# Mutants of a minibinder against UPF0122 protein BHW43_09035

The target was UPF0122 protein BHW43_09035 from Phascolarctobacterium.

Target sequence: MSAEEIFAQRMRLGRLFDIYGGLLTAKQKQCLGLYFYDDLSLSEISEELGVSRQAVHDLLKRVEQLLERYEASLKVLSREEELHAKLQQAIDLLETPDEAKKDEAVQMLKELCNEGR

Starting binder sequence: SNREQLEFLLAAFKKLAFRVNDRKAEREALEIVAKSKDNLEGYKKAFEKLKKLVDKVFKKYPWIQKSERASDRWLVKKIKKMIEKIEKEIASQ

In silico complex, binder last:
Amino acid sequence: MSAEEIFAQRMRLGRLFDIYGGLLTAKQKQCLGLYFYDDLSLSEISEELGVSRQAVHDLLKRVEQLLERYEASLKVLSREEELHAKLQQAIDLLETPDEAKKDEAVQMLKELCNEGR
Amino acid sequence: SNREQLEFLLAAFKKLAFRVNDRKAEREALEIVAKSKDNLEGYKKAFEKLKKLVDKVFKKYPWIQKSERASDRWLVKKIKKMIEKIEKEIASQ
């Protein structure tokens, strides 16, 4: 697995935790908090929680699967990513000194405003 | 290896650049690593350039270090840890 893929997986899980963390149990939140806020290794989390390293691994895997199920149904992250991509496209158009591109950016932004209704 | 560490730092920096929406900074980081020679001197020069670029991004977008998003806090902390680890390893050589 490439370095970029490793970081993408961790970033995705962190984003899902940001969005859906309120739906997790206290133990699940504690484990992910140690993992993301404190950046602890599985061994360090194991020591903190008083469980085996394998139990931490299994808990993280189960929580990842749970968060992915929430996202599959609710699509909050997917919609945020789509919005970000469209906003970035508008920014790119506006950073080009071209009146036609400026008008295109404005039209795109107006369409995004209508989608939110 | 030195090359693997540089690639990991680059991967983390690309996520940072994406998060703060600075594509110029991303392109600069890619060029630094692409132009680095595969030897100790090249590694050290690329690392110093990447470190300066990280500092520039943190200064330009100070909000990123104060973000309450778990993914942002992890990314910032991880980048700082990677830089500190590499600095210690270089100093011990």

Nothing here rests on measurement; all structures and binding effects were predicted by computation.

## 1. Ala12Tyr+Glu68Leu

Swapped into the starting binder, which served as the reference, Ala12Tyr+Glu68Leu was predicted to impair binding severely. Binder Ala12, in helix 1, had rested against target Phe7, while the loop residue Glu68 had only grazed target Asp18 and Tyr37. The mutant could not be placed reliably on the target, so its contacts were unknown. A tyrosine ring may have been too large for the space beside Phe7, but the two mutations were not separated.

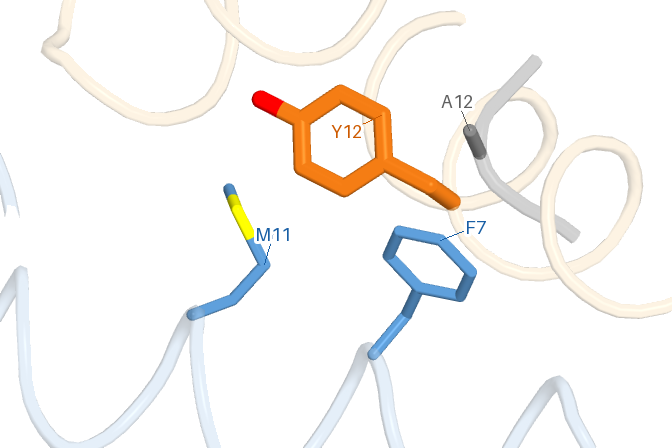
Ala12Tyr laid onto the reference pose, with the old side chain gray, the new one orange, and target Phe7 and Met11 blue. These views use one predicted model apiece and draw its polar contacts as dashes; the text counts only contacts that most of the models share.

## 2. Glu7Ile

With Glu7Ile in place, the modelled binder engaged the target worse than the reference did. Both side chains at this helix 1 position only brushed target Ala3. Elsewhere, binder Ala11 gained contact with target Glu4, but binder Phe8, Arg69 and Ala70 lost their packing against target Ile6, Asp18 and Phe17, respectively. The local contacts did not explain the decline.

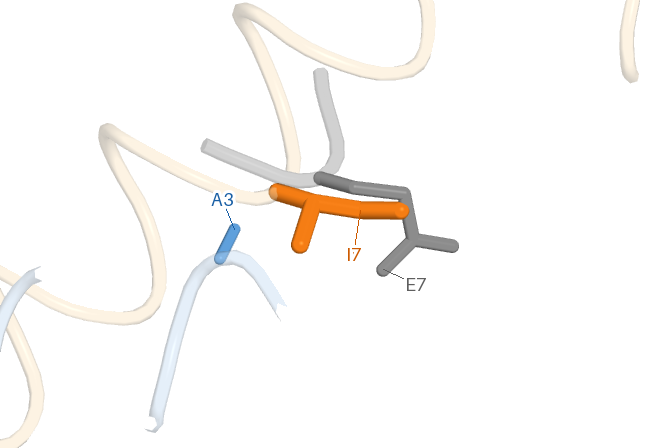
Glu7Ile, shown with target Ala3.

## 3. Lys81Ile

The model suggested that Lys81Ile had little effect on recognition of the target, and the reference was kept. Binder Lys81, in helix 5, had formed a salt bridge with target Asp39 and a hydrogen bond to its backbone; isoleucine hardly reached that residue. These polar contacts apparently contributed little, as often happens where water competes for charged groups.

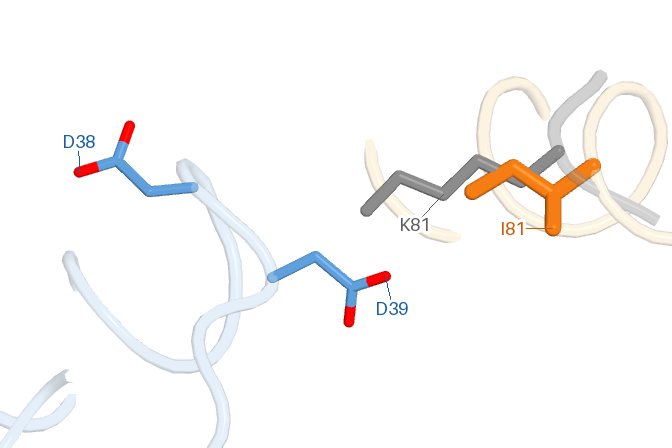
Lys81Ile, shown with target Asp38 and Asp39.

## 4. Arg69Leu

Introduced into the reference, Arg69Leu boosted predicted binding, and this mutant became the new reference. Binder Arg69, in a loop, had lain against target Arg15 and Asp18, bringing its positive charge close to that of Arg15. Leucine kept the Asp18 contact without the charge, so relief of repulsion was a likely reason for the gain. Binder Leu75 also reached target Phe7, whereas binder Ala11 drew away from target Ala3 and Phe7, and binder Ser71 from target Met11.

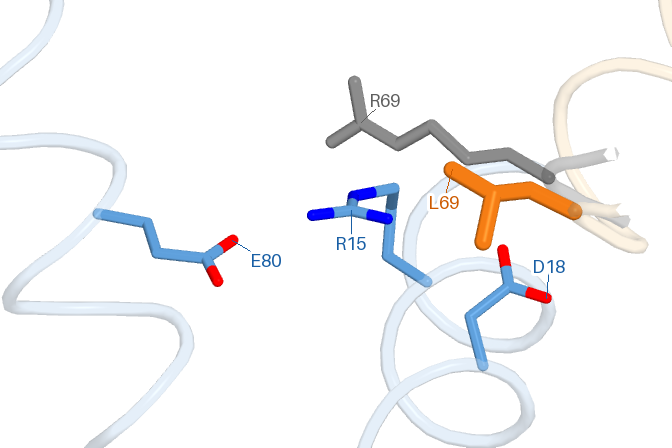
Arg69Leu, shown with target Arg15, Asp18 and Glu80.

## 5. Phe8Tyr

With Phe8Tyr in place, the binder was expected to engage the target about as well as the reference, which was retained. Either ring at this helix 1 position leaned on target Ala3 and Phe7. The added hydroxyl made no new hydrogen bond to the target, consistent with the neutral result.

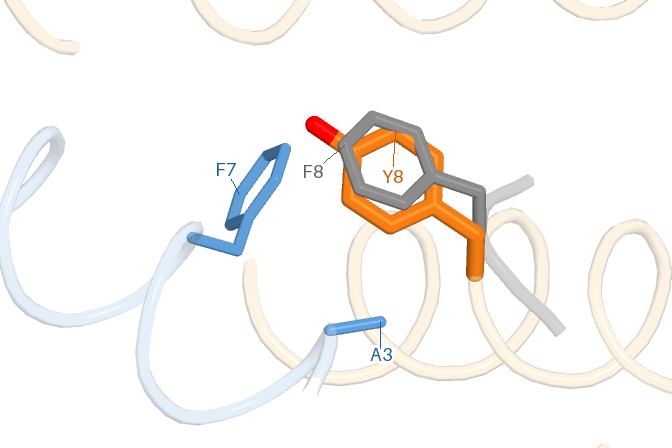
Phe8Tyr, shown with target Ala3 and Phe7.

## 6. Phe18Pro+Lys81His

The model suggested that Phe18Pro+Lys81His hindered recognition relative to the reference. Binder Phe18, in helix 1, had sat against target His84, which proline scarcely touched. Binder His81 lost lysine's bonds to target Asp39 and found no lasting partner, although binder Ala11 regained target Ala3 and Phe7. Proline was the likelier culprit, since it disrupts helical hydrogen bonding and Lys81 had already appeared dispensable, but neither mutation was tested alone.

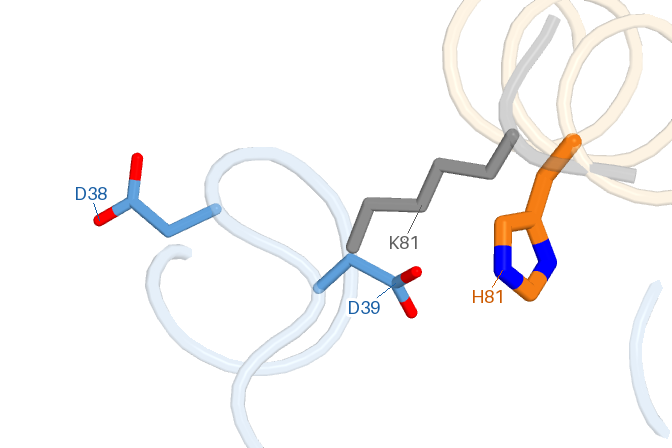
Lys81His, shown with target Asp38 and Asp39.

## 7. Leu69Tyr

Swapped into the reference, Leu69Tyr impaired computed binding, so leucine stayed. Tyrosine still met target Asp18, and binder Trp74 gained a hydrogen bond to the backbone of target Phe36. However, binder Ala70 and Arg73 lost their packing with target Phe17 and Tyr37, respectively, and binder Arg19 came near the similarly charged target Arg15. Charge was evidently not all that mattered at position 69; the larger ring may have shifted its neighbors.

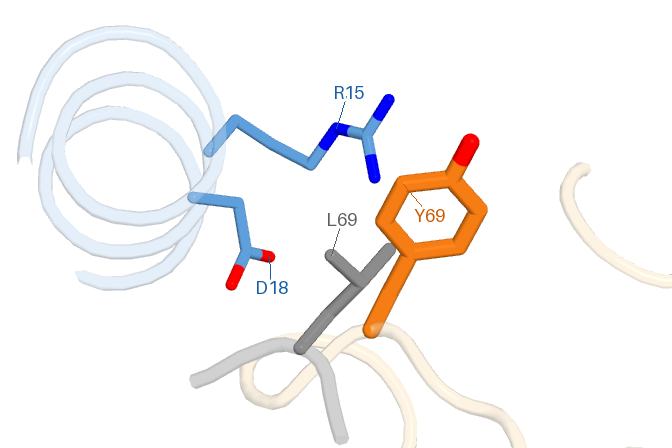
Leu69Tyr, shown with target Arg15 and Asp18.

## 8. Lys15Leu+Phe18Tyr

With Lys15Leu+Phe18Tyr in helix 1, predicted engagement of the target was worse than for the reference. Binder position 15 exchanged contact with target Ala8 for contact with target Phe7. Binder Tyr18 stayed against target His84 and added a hydrogen bond to it through the backbone. Binder Ala11 and Ser71 regained target Ala3 and Met11, respectively, but binder Leu75 lost target Phe7. That loss may have outweighed the gains, though it could not be assigned to either mutation.

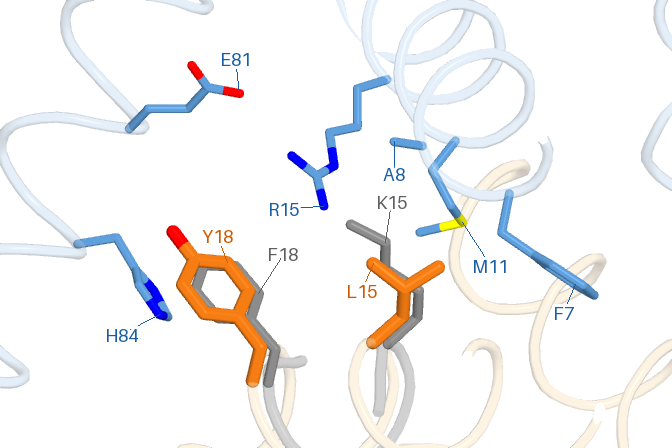
Lys15Leu+Phe18Tyr, shown with target residues including Phe7, Ala8, Met11 and His84.

## 9. Ser71Asn

According to the model, Ser71Asn greatly hindered recognition compared with the reference. Binder Ser71, in helix 5, had nestled against target Gly14 and Arg15 and hydrogen-bonded to target Asp18 through both backbone and side chain. Asparagine bonded to the backbone of target Met11 instead, giving up Asp18. Among other shifts, binder Trp74 lost target Phe36 and binder Leu75 lost target Phe7. A glycine lets another helix approach closely, and serine probably suited that narrow space while still satisfying the aspartate.

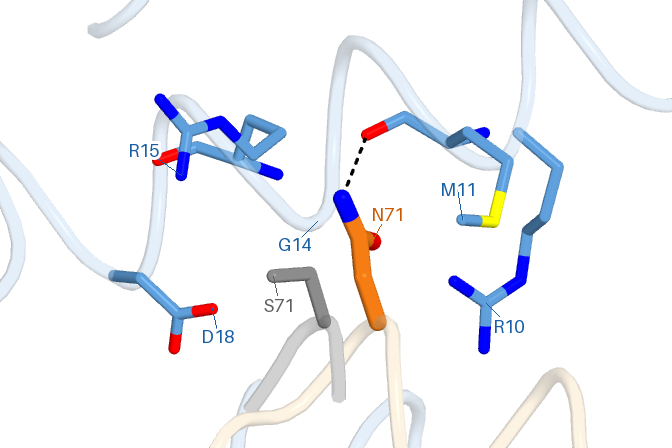
Ser71Asn, shown with target Arg10, Met11, Gly14, Arg15 and Asp18.

## 10. Ala12Trp

Placed in the reference, Ala12Trp sharply impaired predicted binding. Alanine had fitted against target Phe7, whereas the tryptophan mutant yielded no trustworthy bound arrangement. This time the mutation stood alone. Together with the earlier mutant carrying Ala12Tyr, it suggested that binder position 12 had no room for a large aromatic ring.

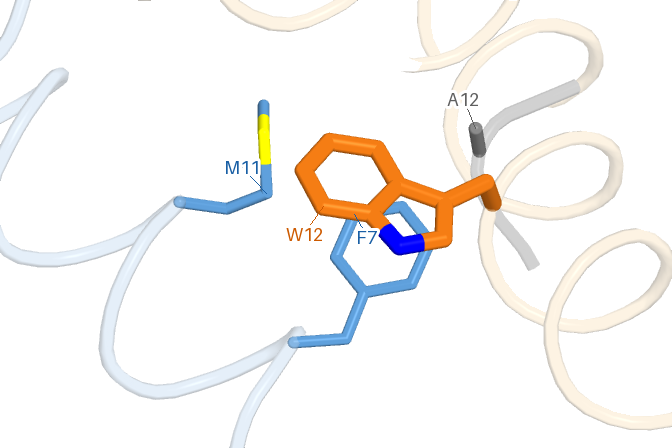
Ala12Trp, shown with target Phe7 and Met11.

## 11. Trp74Tyr

With Trp74Tyr in place, the binder was predicted to engage the target better than the reference, and the mutation was carried forward alongside Arg69Leu. Binder Trp74, in helix 5, had contacted target Phe7, Arg10, Met11, Phe36 and Asp39, with a hydrogen bond to Asp39. Tyrosine gave up Asp39 but kept the others, and binder Phe8 gained contact with target Glu4. The smaller ring may have settled more comfortably into this largely nonpolar site, enough to offset the lost hydrogen bond.

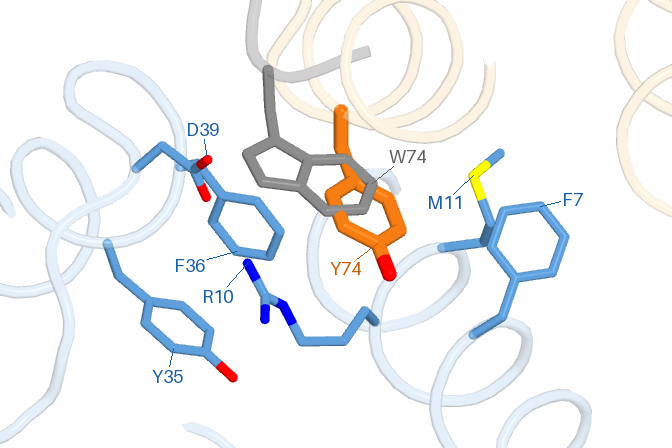
Trp74Tyr, shown with target Phe7, Arg10, Met11, Tyr35, Phe36 and Asp39.

## 12. Leu75Ser

The model suggested that Leu75Ser strongly hindered recognition relative to the new reference. Binder Leu75, in helix 5, had spanned target Phe7 and Met11, while serine reached only Met11. A short polar side chain probably left this hydrophobic patch poorly covered. Serine thus suited binder position 71, beside an aspartate, but not this site one helical turn away.

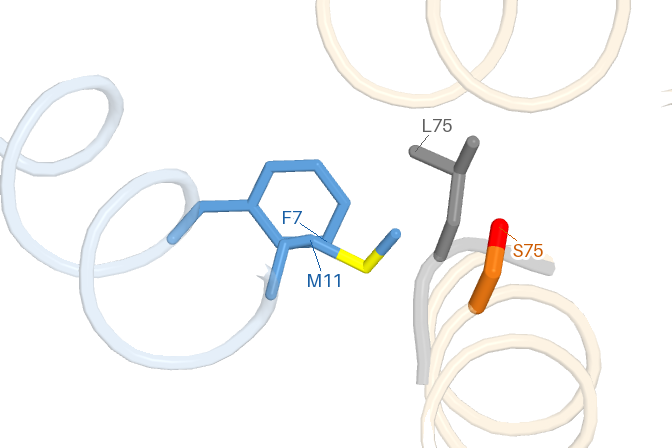
Leu75Ser, shown with target Phe7 and Met11.

## 13. Glu68Gln+Lys81Glu

Swapped into the reference, Glu68Gln+Lys81Glu left computed binding about the same and was not kept. Binder position 68 skimmed target Tyr37 both before and after. At binder position 81, a salt bridge with target Asp39 became a close approach of negative charges. Meanwhile, binder Lys77 traded its hydrogen bond to the backbone of target Tyr37 for a salt bridge with Asp39, which may have compensated.

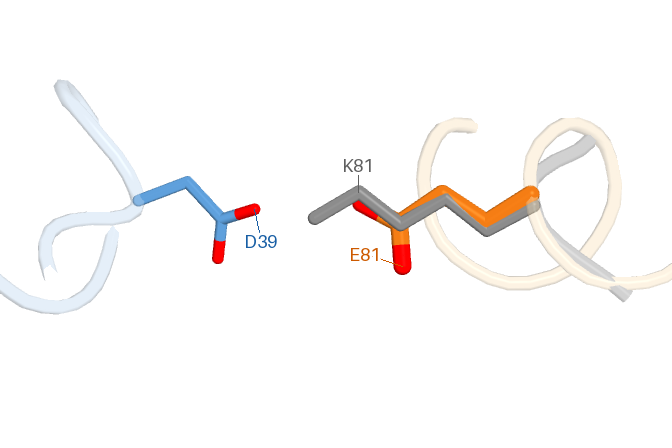
Lys81Glu, shown with target Asp39.

## 14. Phe18Asn+Arg23Asn

With Phe18Asn+Arg23Asn in place, modelled engagement roughly matched that of the reference, which remained unchanged. Binder Phe18 had rested on target His84, and binder Arg23, in helix 2, had lain along target Gln88 and formed a salt bridge with target Asp92. The asparagines made only glancing contact with those residues, suggesting that this patch added little to binding.

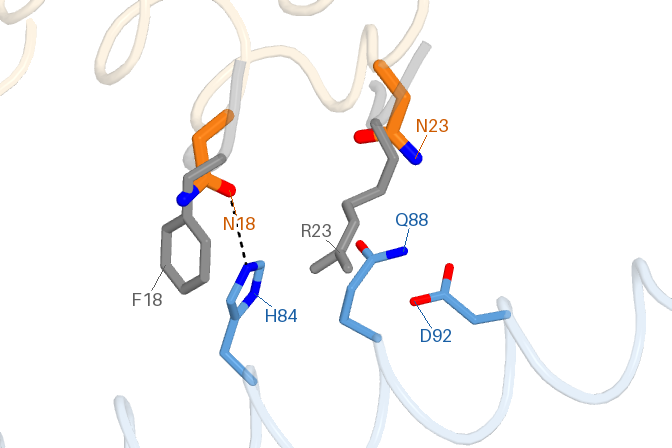
Phe18Asn+Arg23Asn, shown with target His84, Gln88 and Asp92.

## 15. Phe18Gln+Ala70Phe

The model indicated that Phe18Gln+Ala70Phe hardly affected recognition, so the reference stood. Binder Gln18 lost target His84 and made no persistent contact. In helix 5, binder Phe70 kept alanine's contacts with target Phe17 and Phe36 and its backbone hydrogen bond to target Asp18, while exchanging target Tyr37 for Gly33. Position 70 seemed to have room for a ring, although opposing effects of the two mutations could have cancelled.

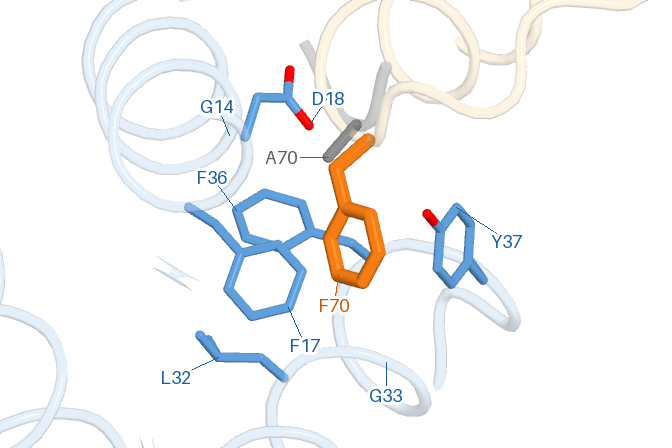
Ala70Phe, shown with target residues including Phe17, Asp18, Gly33, Phe36 and Tyr37.

## 16. Phe8Leu+Lys78Phe

Introduced together, Phe8Leu+Lys78Phe boosted predicted binding over the reference, and both mutations were kept. In helix 1, binder Leu8 retained target Ala3 and Glu4 but no longer lay against target Phe7. In helix 5, binder Phe78 met Phe7 as lysine had, and binder Lys77 gained packing against target Asp39. An aromatic ring was plausibly a better partner for Phe7 than a flexible, charged lysine, and the smaller leucine may have made room. Neither mutation could be credited separately.

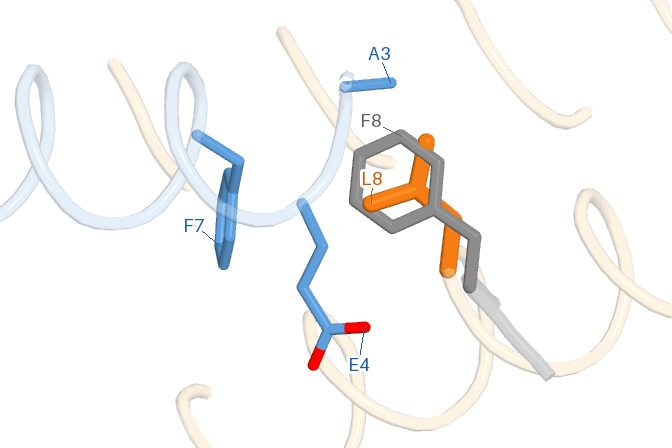
Phe8Leu, shown with target Ala3, Glu4 and Phe7.

## The resulting binder and the target's preferences

The best design in the series carried Phe8Leu+Arg69Leu+Trp74Tyr+Lys78Phe. It was predicted to bind far better than the starting binder, and its interface was modelled with confidence.

Final binder sequence: SNREQLELLLAAFKKLAFRVNDRKAEREALEIVAKSKDNLEGYKKAFEKLKKLVDKVFKKYPWIQKSELASDRYLVKFIKKMIEKIEKEIASQ

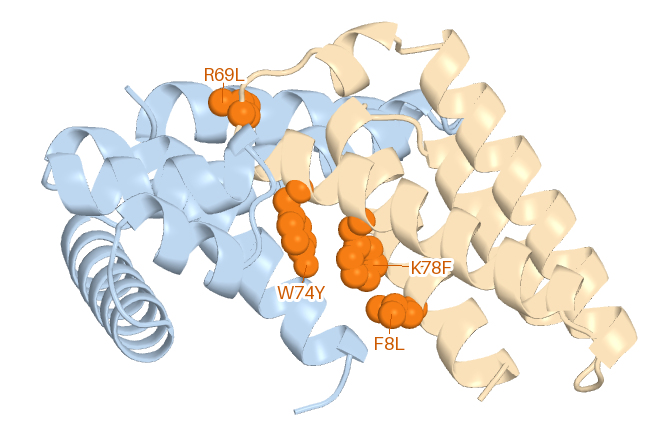
The whole final complex, with the target pale blue, the binder pale orange, and side chains that differ from the start as orange spheres.

The predictions favored an interface carried by binder helix 5 and the loop before it, with support from helix 1. Around target Phe7, Met11 and Phe36, they favored well-fitted hydrophobic side chains: tyrosine over tryptophan at binder position 74, leucine at 75, a small alanine at 12, and phenylalanine at 78 together with leucine at 8. Near target Arg15 and Asp18, they favored a small hydrogen-bonding serine at binder position 71 and an uncharged leucine at 69. The salt bridges from binder positions 23 and 81 appeared dispensable, and position 18 accepted asparagine or glutamine in paired mutants.

The predictions most strongly disfavored a large ring at binder position 12, asparagine at 71 and serine at 75. They also argued against arginine or tyrosine at 69, isoleucine at 7, and the pairs Phe18Pro+Lys81His and Lys15Leu+Phe18Tyr. Overall, they favored covering target Phe7 without crowding it while preserving the hydrogen bonds to target Asp18.